Client: The target is mitochondrial succinate dehydrogenase assembly factor 2 from Spirurina.

Target sequence: MRPHSRMLSGLGRFYSSTAVERTGEETEALRARLLYQSKKRGILENDIIIGGFAEEALSGMSREELLEYDSVINGEHMEWDLFYFMSGKKEPPKELQESAVFRRIRDYVKQKSVDVKP

Starting minibinder sequence: ERRREAYRRLERYFRREFRYLMRRYPESEEVKEAYYYLIYAGKRARRRGEPFSREDIAVLARLLEELRRELQ

Backbone model:
Amino acid sequence: MRPHSRMLSGLGRFYSSTAVERTGEETEALRARLLYQSKKRGILENDIIIGGFAEEALSGMSREELLEYDSVINGEHMEWDLFYFMSGKKEPPKELQESAVFRRIRDYVKQKSVDVKP
Amino acid sequence: ERRREAYRRLERYFRREFRYLMRRYPESEEVKEAYYYLIYAGKRARRRGEPFSREDIAVLARLLEELRRELQ
Repeated sequence: MRPHSRMLSGLGRFYSSTAVERTGEETEALRARLLYQSKKRGILENDIIIGGFAEEALSGMSREELLEYDSVINGEHMEWDLFYFMSGKKEPPKELQESAVFRRIRDYVKQKSVDVKP
Repeated sequence: ERRREAYRRLERYFRREFRYLMRRYPESEEVKEAYYYLIYAGKRARRRGEPFSREDIAVLARLLEELRRELQ
């Protein structure tokens, strides 16, 4: 097995052949992807906040909640803006204010990460 | 100023495109590796107070082109 070009060539077969992904496996793939991305944010503050929240919360999320979470952490906002929204240092835009998942992240920050920082 | 703005547009562009690939091909190791490179490039840029370096832009552009070709 060659890892460089073989890995890319295998993707198409996996994608086109998996009707299973449209049932339970799609949701679990989504959950796994979001856990991975939650821990790889690009600023330490968000690695801690979003990664820590994901470790506590993602296993209990429905598919709809996971899709909403995806839109929050992987939307259009740059990492520093997202940090300021989550920490309450800047007023979030309306779509984040209306997101129940975003509010859960805000509550998480209030409980844990903000209180620990010097 | 115009250079900084152009780099910020490129950063948003790469983030959007690689995040799309992550959603589309969530179990692809090649997409995950490219996504990781994007994140690492962003960390380097932030520590210097600047957008992606020219070298990182070139690598990201090549990765995106290769992934699109092979996944299409």

Consultant: Every structure and effect described here comes from a computer prediction of the interface, not from measurement.

Client: What does the first step, E27R/L67Y in the binder, do?

Consultant: Predicted affinity is lower. Loop residue E27 only grazes target A29, and L67 in helix 3 has no stable contact. The variant cannot be placed reliably, so the cause is unclear. The start remains the reference, the best design so far, on which each step builds.

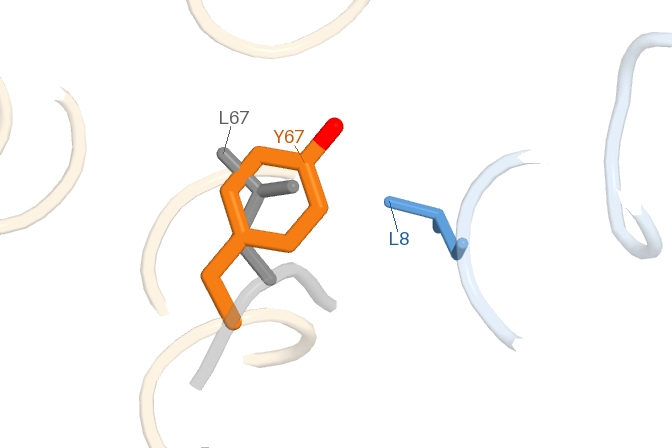
L67Y overlaid on the reference pose near target L8, with the old side chain gray, the new one orange and target residues blue. Here and below, any dashes link polar atoms that lie close in one sampled model; the discussion ignores those that don't recur across predictions.

Client: And R19Y/R23Q, in helix 1?

Consultant: The pair lowers predicted affinity. In the reference, R19 forms a salt bridge with target E79 and R23 with target D70, and both hydrogen-bond to the target backbone. Neutral replacements cannot keep those bridges, but the new pose is uncertain and neither swap can be blamed alone.

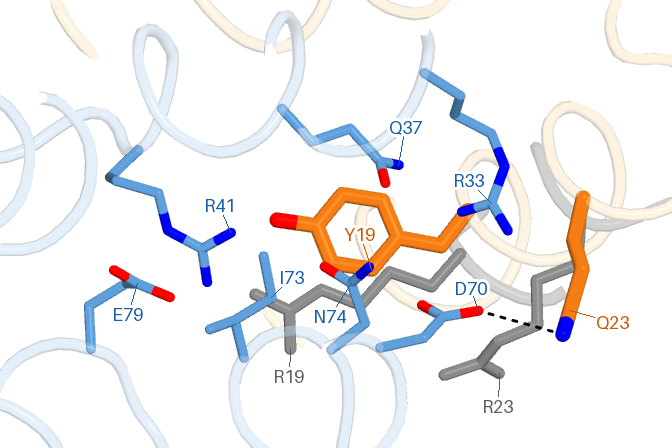
R19Y/R23Q with target R33, R41, D70, N74 and E79.

Client: What about R24M/R46L?

Consultant: Predicted affinity is about the same, so the reference stays. In a shifted pose, M24 in helix 1 brushes target A19 and V20, where R24 has no lasting partner. L46 in helix 2 rests against target I43 and W80 as arginine does, suggesting that this packing needs no charge.

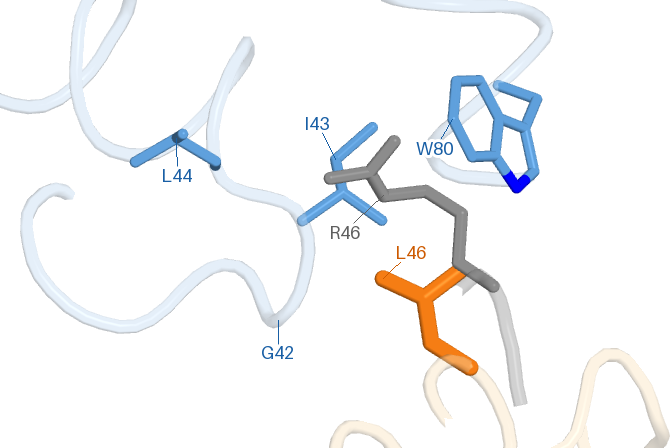
R46L beside target G42, I43, L44 and W80.

Client: How does R46M fare alone?

Consultant: It gives lower predicted affinity, with no dependable pose to show whether contact with target I43 and W80 survives. Methionine and leucine are both hydrophobic, so the difference may lie in shape or in the R24M that accompanies leucine.

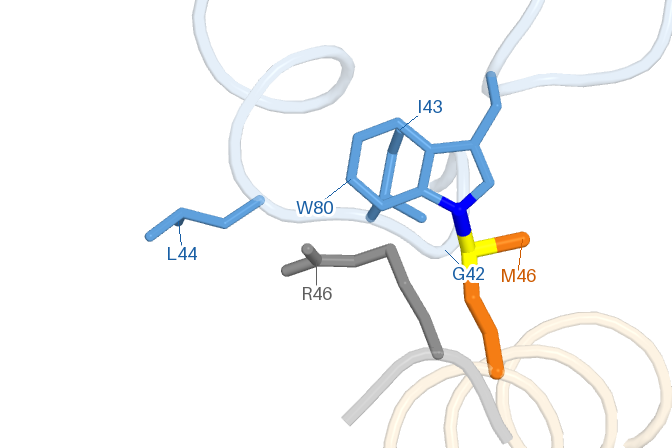
R46M beside target I43 and W80.

Client: What happens with R19F?

Consultant: Predicted affinity falls, and the binder's placement is unresolved. Phenylalanine cannot reproduce arginine's bridge to target E79 or its hydrogen bond to the backbone of target G75. A bulky ring may fit this polar patch poorly, which would also agree with the tyrosine variant.

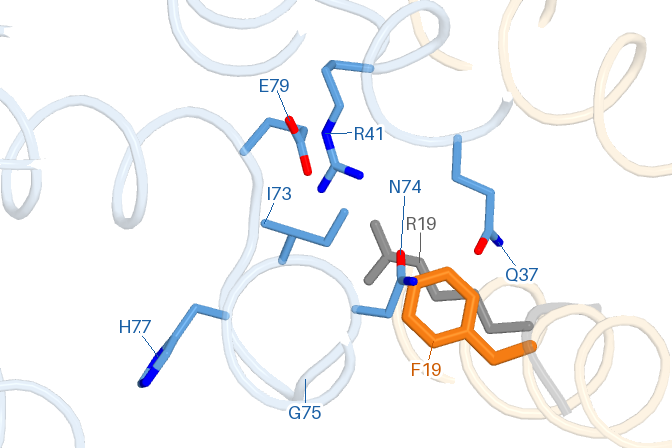
R19F overlaid on the reference pose among target Q37, R41, N74, G75 and E79.

Client: And E30D, in helix 2?

Consultant: Predicted affinity is lower. The swap keeps the charge and shortens a side chain with no consistent target contact. With the variant's pose in doubt, the contacts offer no explanation.

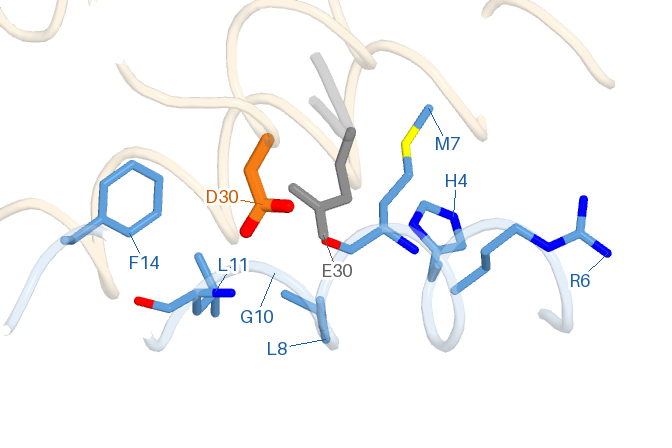
E30D near target M7, L8, L11 and F14.

Client: What of E30I/E70R?

Consultant: This also lowers predicted affinity and yields no trustworthy pose. Binder position 30 turns hydrophobic, while E70 in helix 3, which just skims target S5, reverses charge. Their effects cannot be separated.

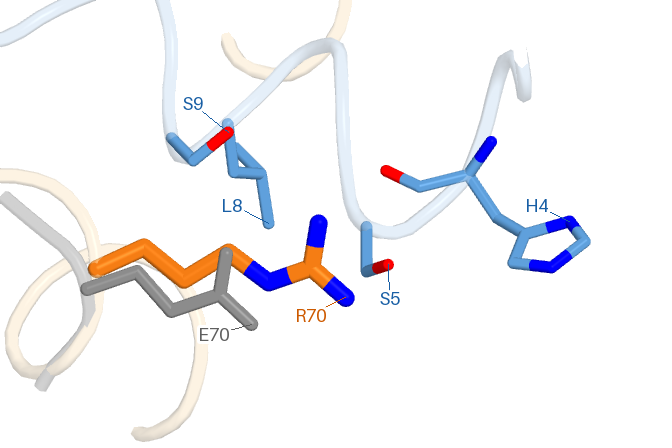
E70R overlaid on the reference pose near target H4, S5, L8 and S9.

Client: How about E30Q?

Consultant: Predicted affinity is essentially unchanged. Glutamine keeps glutamate's length without its charge and, as the pose shifts, settles against target L11. The added contact brings no clear benefit, and the swap is not kept.

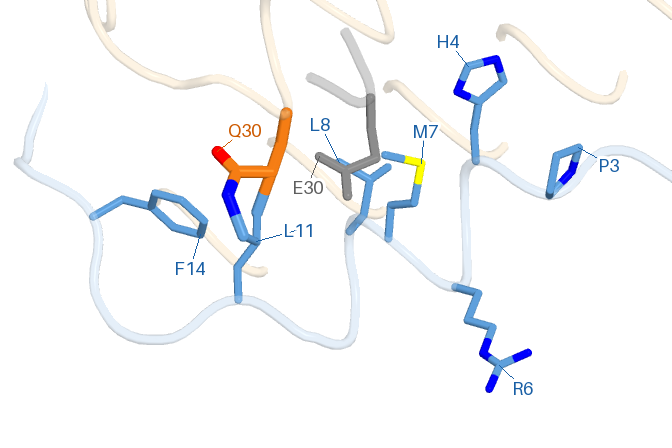
E30Q near target M7, L8, L11 and F14.

Client: What does S28T/Y35F do?

Consultant: It lowers predicted affinity. Loop residue S28 has no regular target partner, while Y35 in helix 2 lies against target Q37. Losing the hydroxyl beside that polar residue might matter, as might branching in the loop, but there is no reliable new pose to consult.

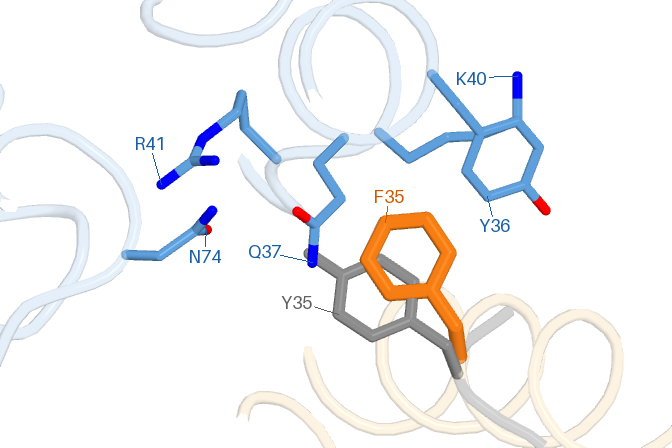
Y35F overlaid on the reference pose by target Y36, Q37, K40 and R41.

Client: And L71M, at the end of helix 3?

Consultant: Predicted affinity drops. L71 makes no sustained contact with the target, and the methionine variant has no settled placement, so the loss goes unexplained.

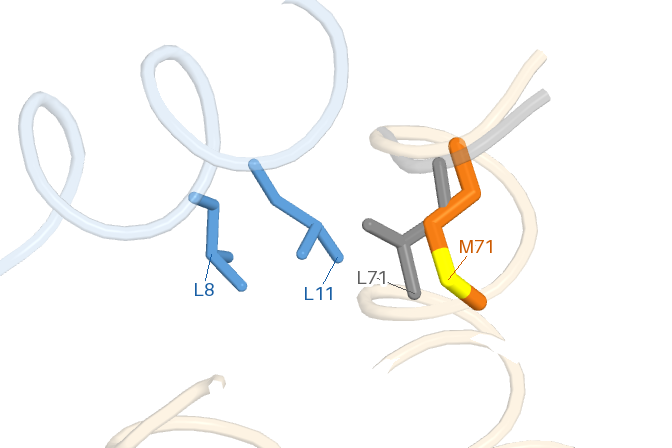
L71M overlaid on the reference pose near target L8 and L11.

Client: What comes of E11Y/M22Y, in helix 1?

Consultant: Lower predicted affinity. In the reference, E11 touches target M78, and M22 nestles against target R33, Y36 and Q37. Where the two larger rings would sit is uncertain, and either could be responsible.

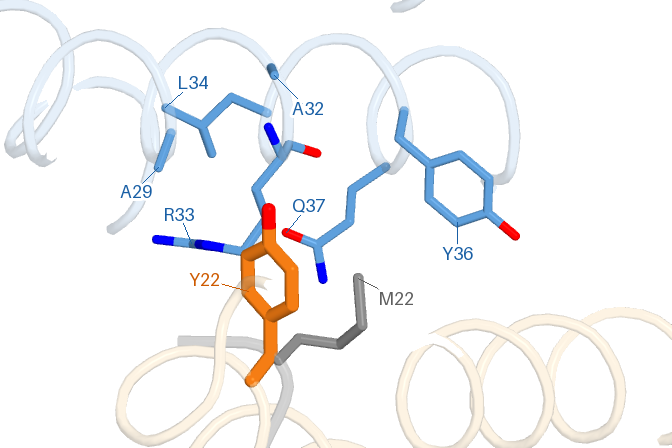
M22Y overlaid on the reference pose against target R33, Y36 and Q37.

Client: How does K43M, in helix 2, compare?

Consultant: Its predicted affinity is lower. K43 lies against target G42 and forms a salt bridge with target D47. Methionine offers a similarly long chain without the charge, so the lost bridge is a plausible cause, though no firm pose supports this.

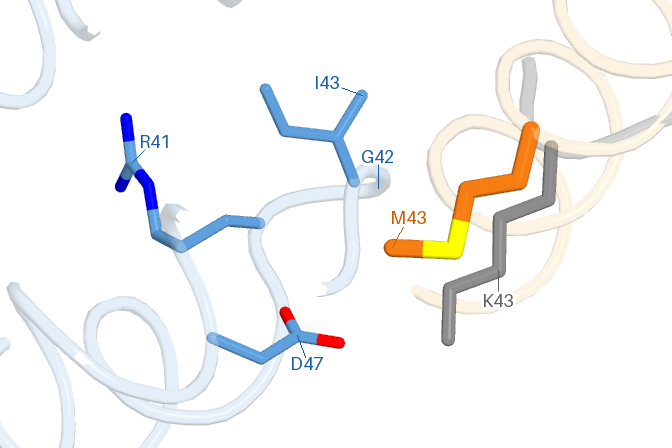
K43M overlaid on the reference pose near target G42 and D47.

Client: And L38Y/I39Y, in the same helix?

Consultant: Predicted affinity goes down, leaving the start as the reference. I39 sits against target K40 and R41, whereas L38 has no persistent target contact. Two tyrosines may crowd the interface or the binder's own helices, but the new arrangement is unresolved.

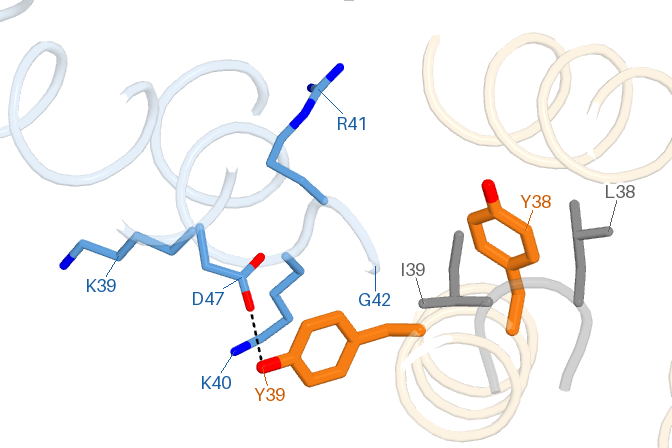
L38Y/I39Y near target K39, K40, R41 and G42.

Client: What does R19N give?

Consultant: Much higher predicted affinity, and this becomes the reference. Arginine bridges to target E79 but also sits near the positive target R41. Asparagine gives up that bridge and the bond to target G75, stays against target N74, and hydrogen-bonds to target Q37. The pose shifts, with binder R16 gaining a salt bridge to target E76 and binder R46 leaving target W80.

Relief of repulsion is probably only part of the reason, since phenylalanine and tyrosine remove the charge too. A small, neutral side chain that can hydrogen-bond seems to suit this spot.

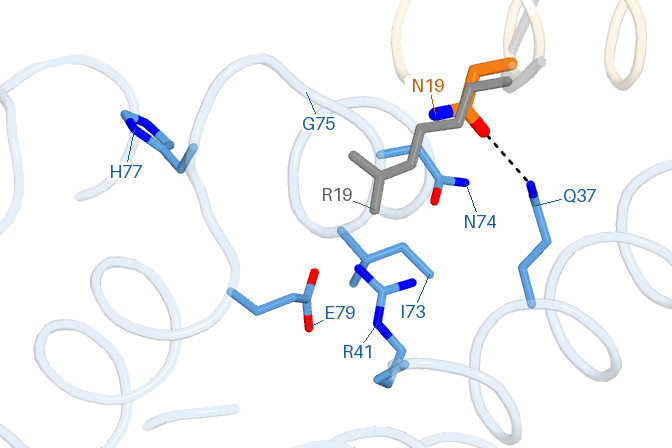
R19N among target Q37, R41, N74, G75 and E79.

Client: With N19 in place, what about R23L?

Consultant: Predicted affinity is far lower, so R23 stays. Although close to the positive target R33, this arginine forms a salt bridge with target D70 and a hydrogen bond to the backbone of target N74. Leucine can make neither, and its variant has no convincing pose. Those polar links seem to outweigh the repulsion, consistent with the earlier pair containing R23Q.

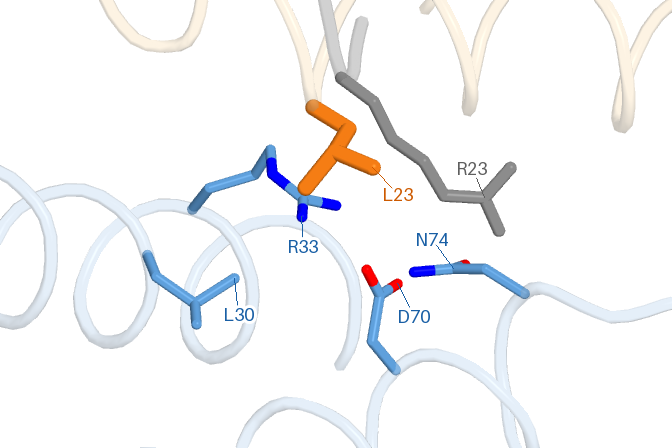
R23L with target L30, R33, D70 and N74.

Client: And R12I/M22W, both in helix 1?

Consultant: Predicted affinity is higher, and both swaps join the reference. I12 lies against target M78 as R12 does, and W22 keeps methionine's partners, target R33, Y36 and Q37. The pose shifts, bringing binder R8 onto target M78 and costing R23 its backbone hydrogen bond.

Isoleucine may be a better hydrophobic match for M78, and tryptophan may cover its patch more fully, but neither swap is isolated. The earlier loss with E11Y/M22Y cautions against assuming that any aromatic ring will do.

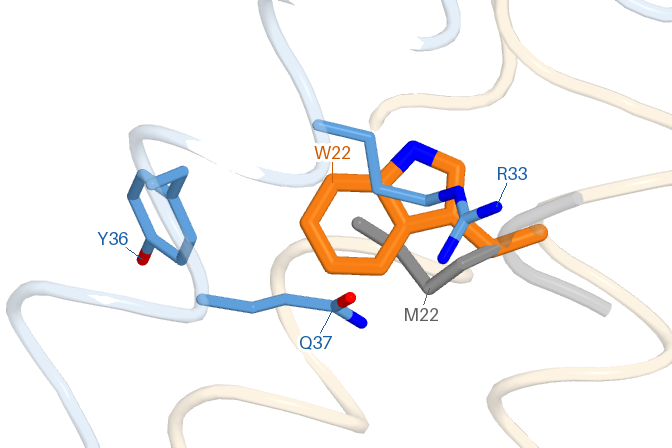
M22W against target R33, Y36 and Q37, with the previous binder overlaid on the new pose.

Client: Which design comes out best overall?

Consultant: The one carrying R12I/R19N/M22W, with predicted affinity far higher than the start's.

Its sequence is: ERRREAYRRLEIYFRREFNYLWRRYPESEEVKEAYYYLIYAGKRARRRGEPFSREDIAVLARLLEELRRELQ

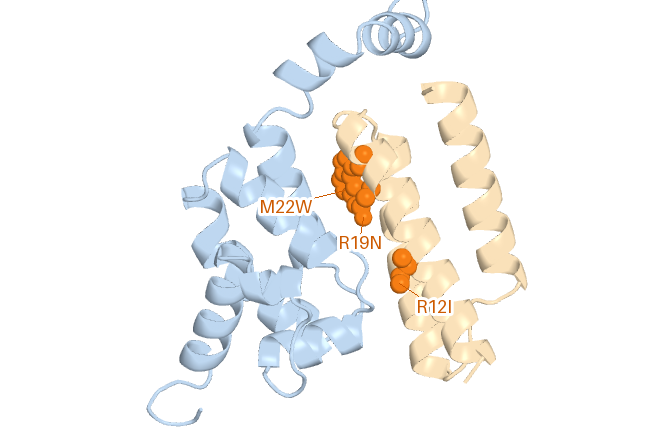
The whole final complex, with the target pale blue, the binder pale orange and the R12I/R19N/M22W side chains as orange spheres.

Client: So what does this target want from a binder?

Consultant: On binder helix 1, the predictions most clearly favor a small, neutral hydrogen-bonding residue at 19, facing target Q37. They also favor arginine at 23 to pair with target D70 and, taken together, isoleucine at 12 and tryptophan at 22. I12 joins binder R8 and E11 around target M78, while W22 covers target R33, Y36 and Q37.

On helix 2, the favored design sets binder K32, Y35 and Y36 against target Y36, Q37 and K40 respectively. Binder K43 meets target G42, and binder R46 hydrogen-bonds to that glycine's backbone while resting on target I43.

The predictions argue against arginine or a bulky ring at binder position 19, leucine at 23, and methionine at 43 or 46. Variants with swaps at the fringe of the interface, in the loop, at position 30 or in helix 3, show no predicted gain.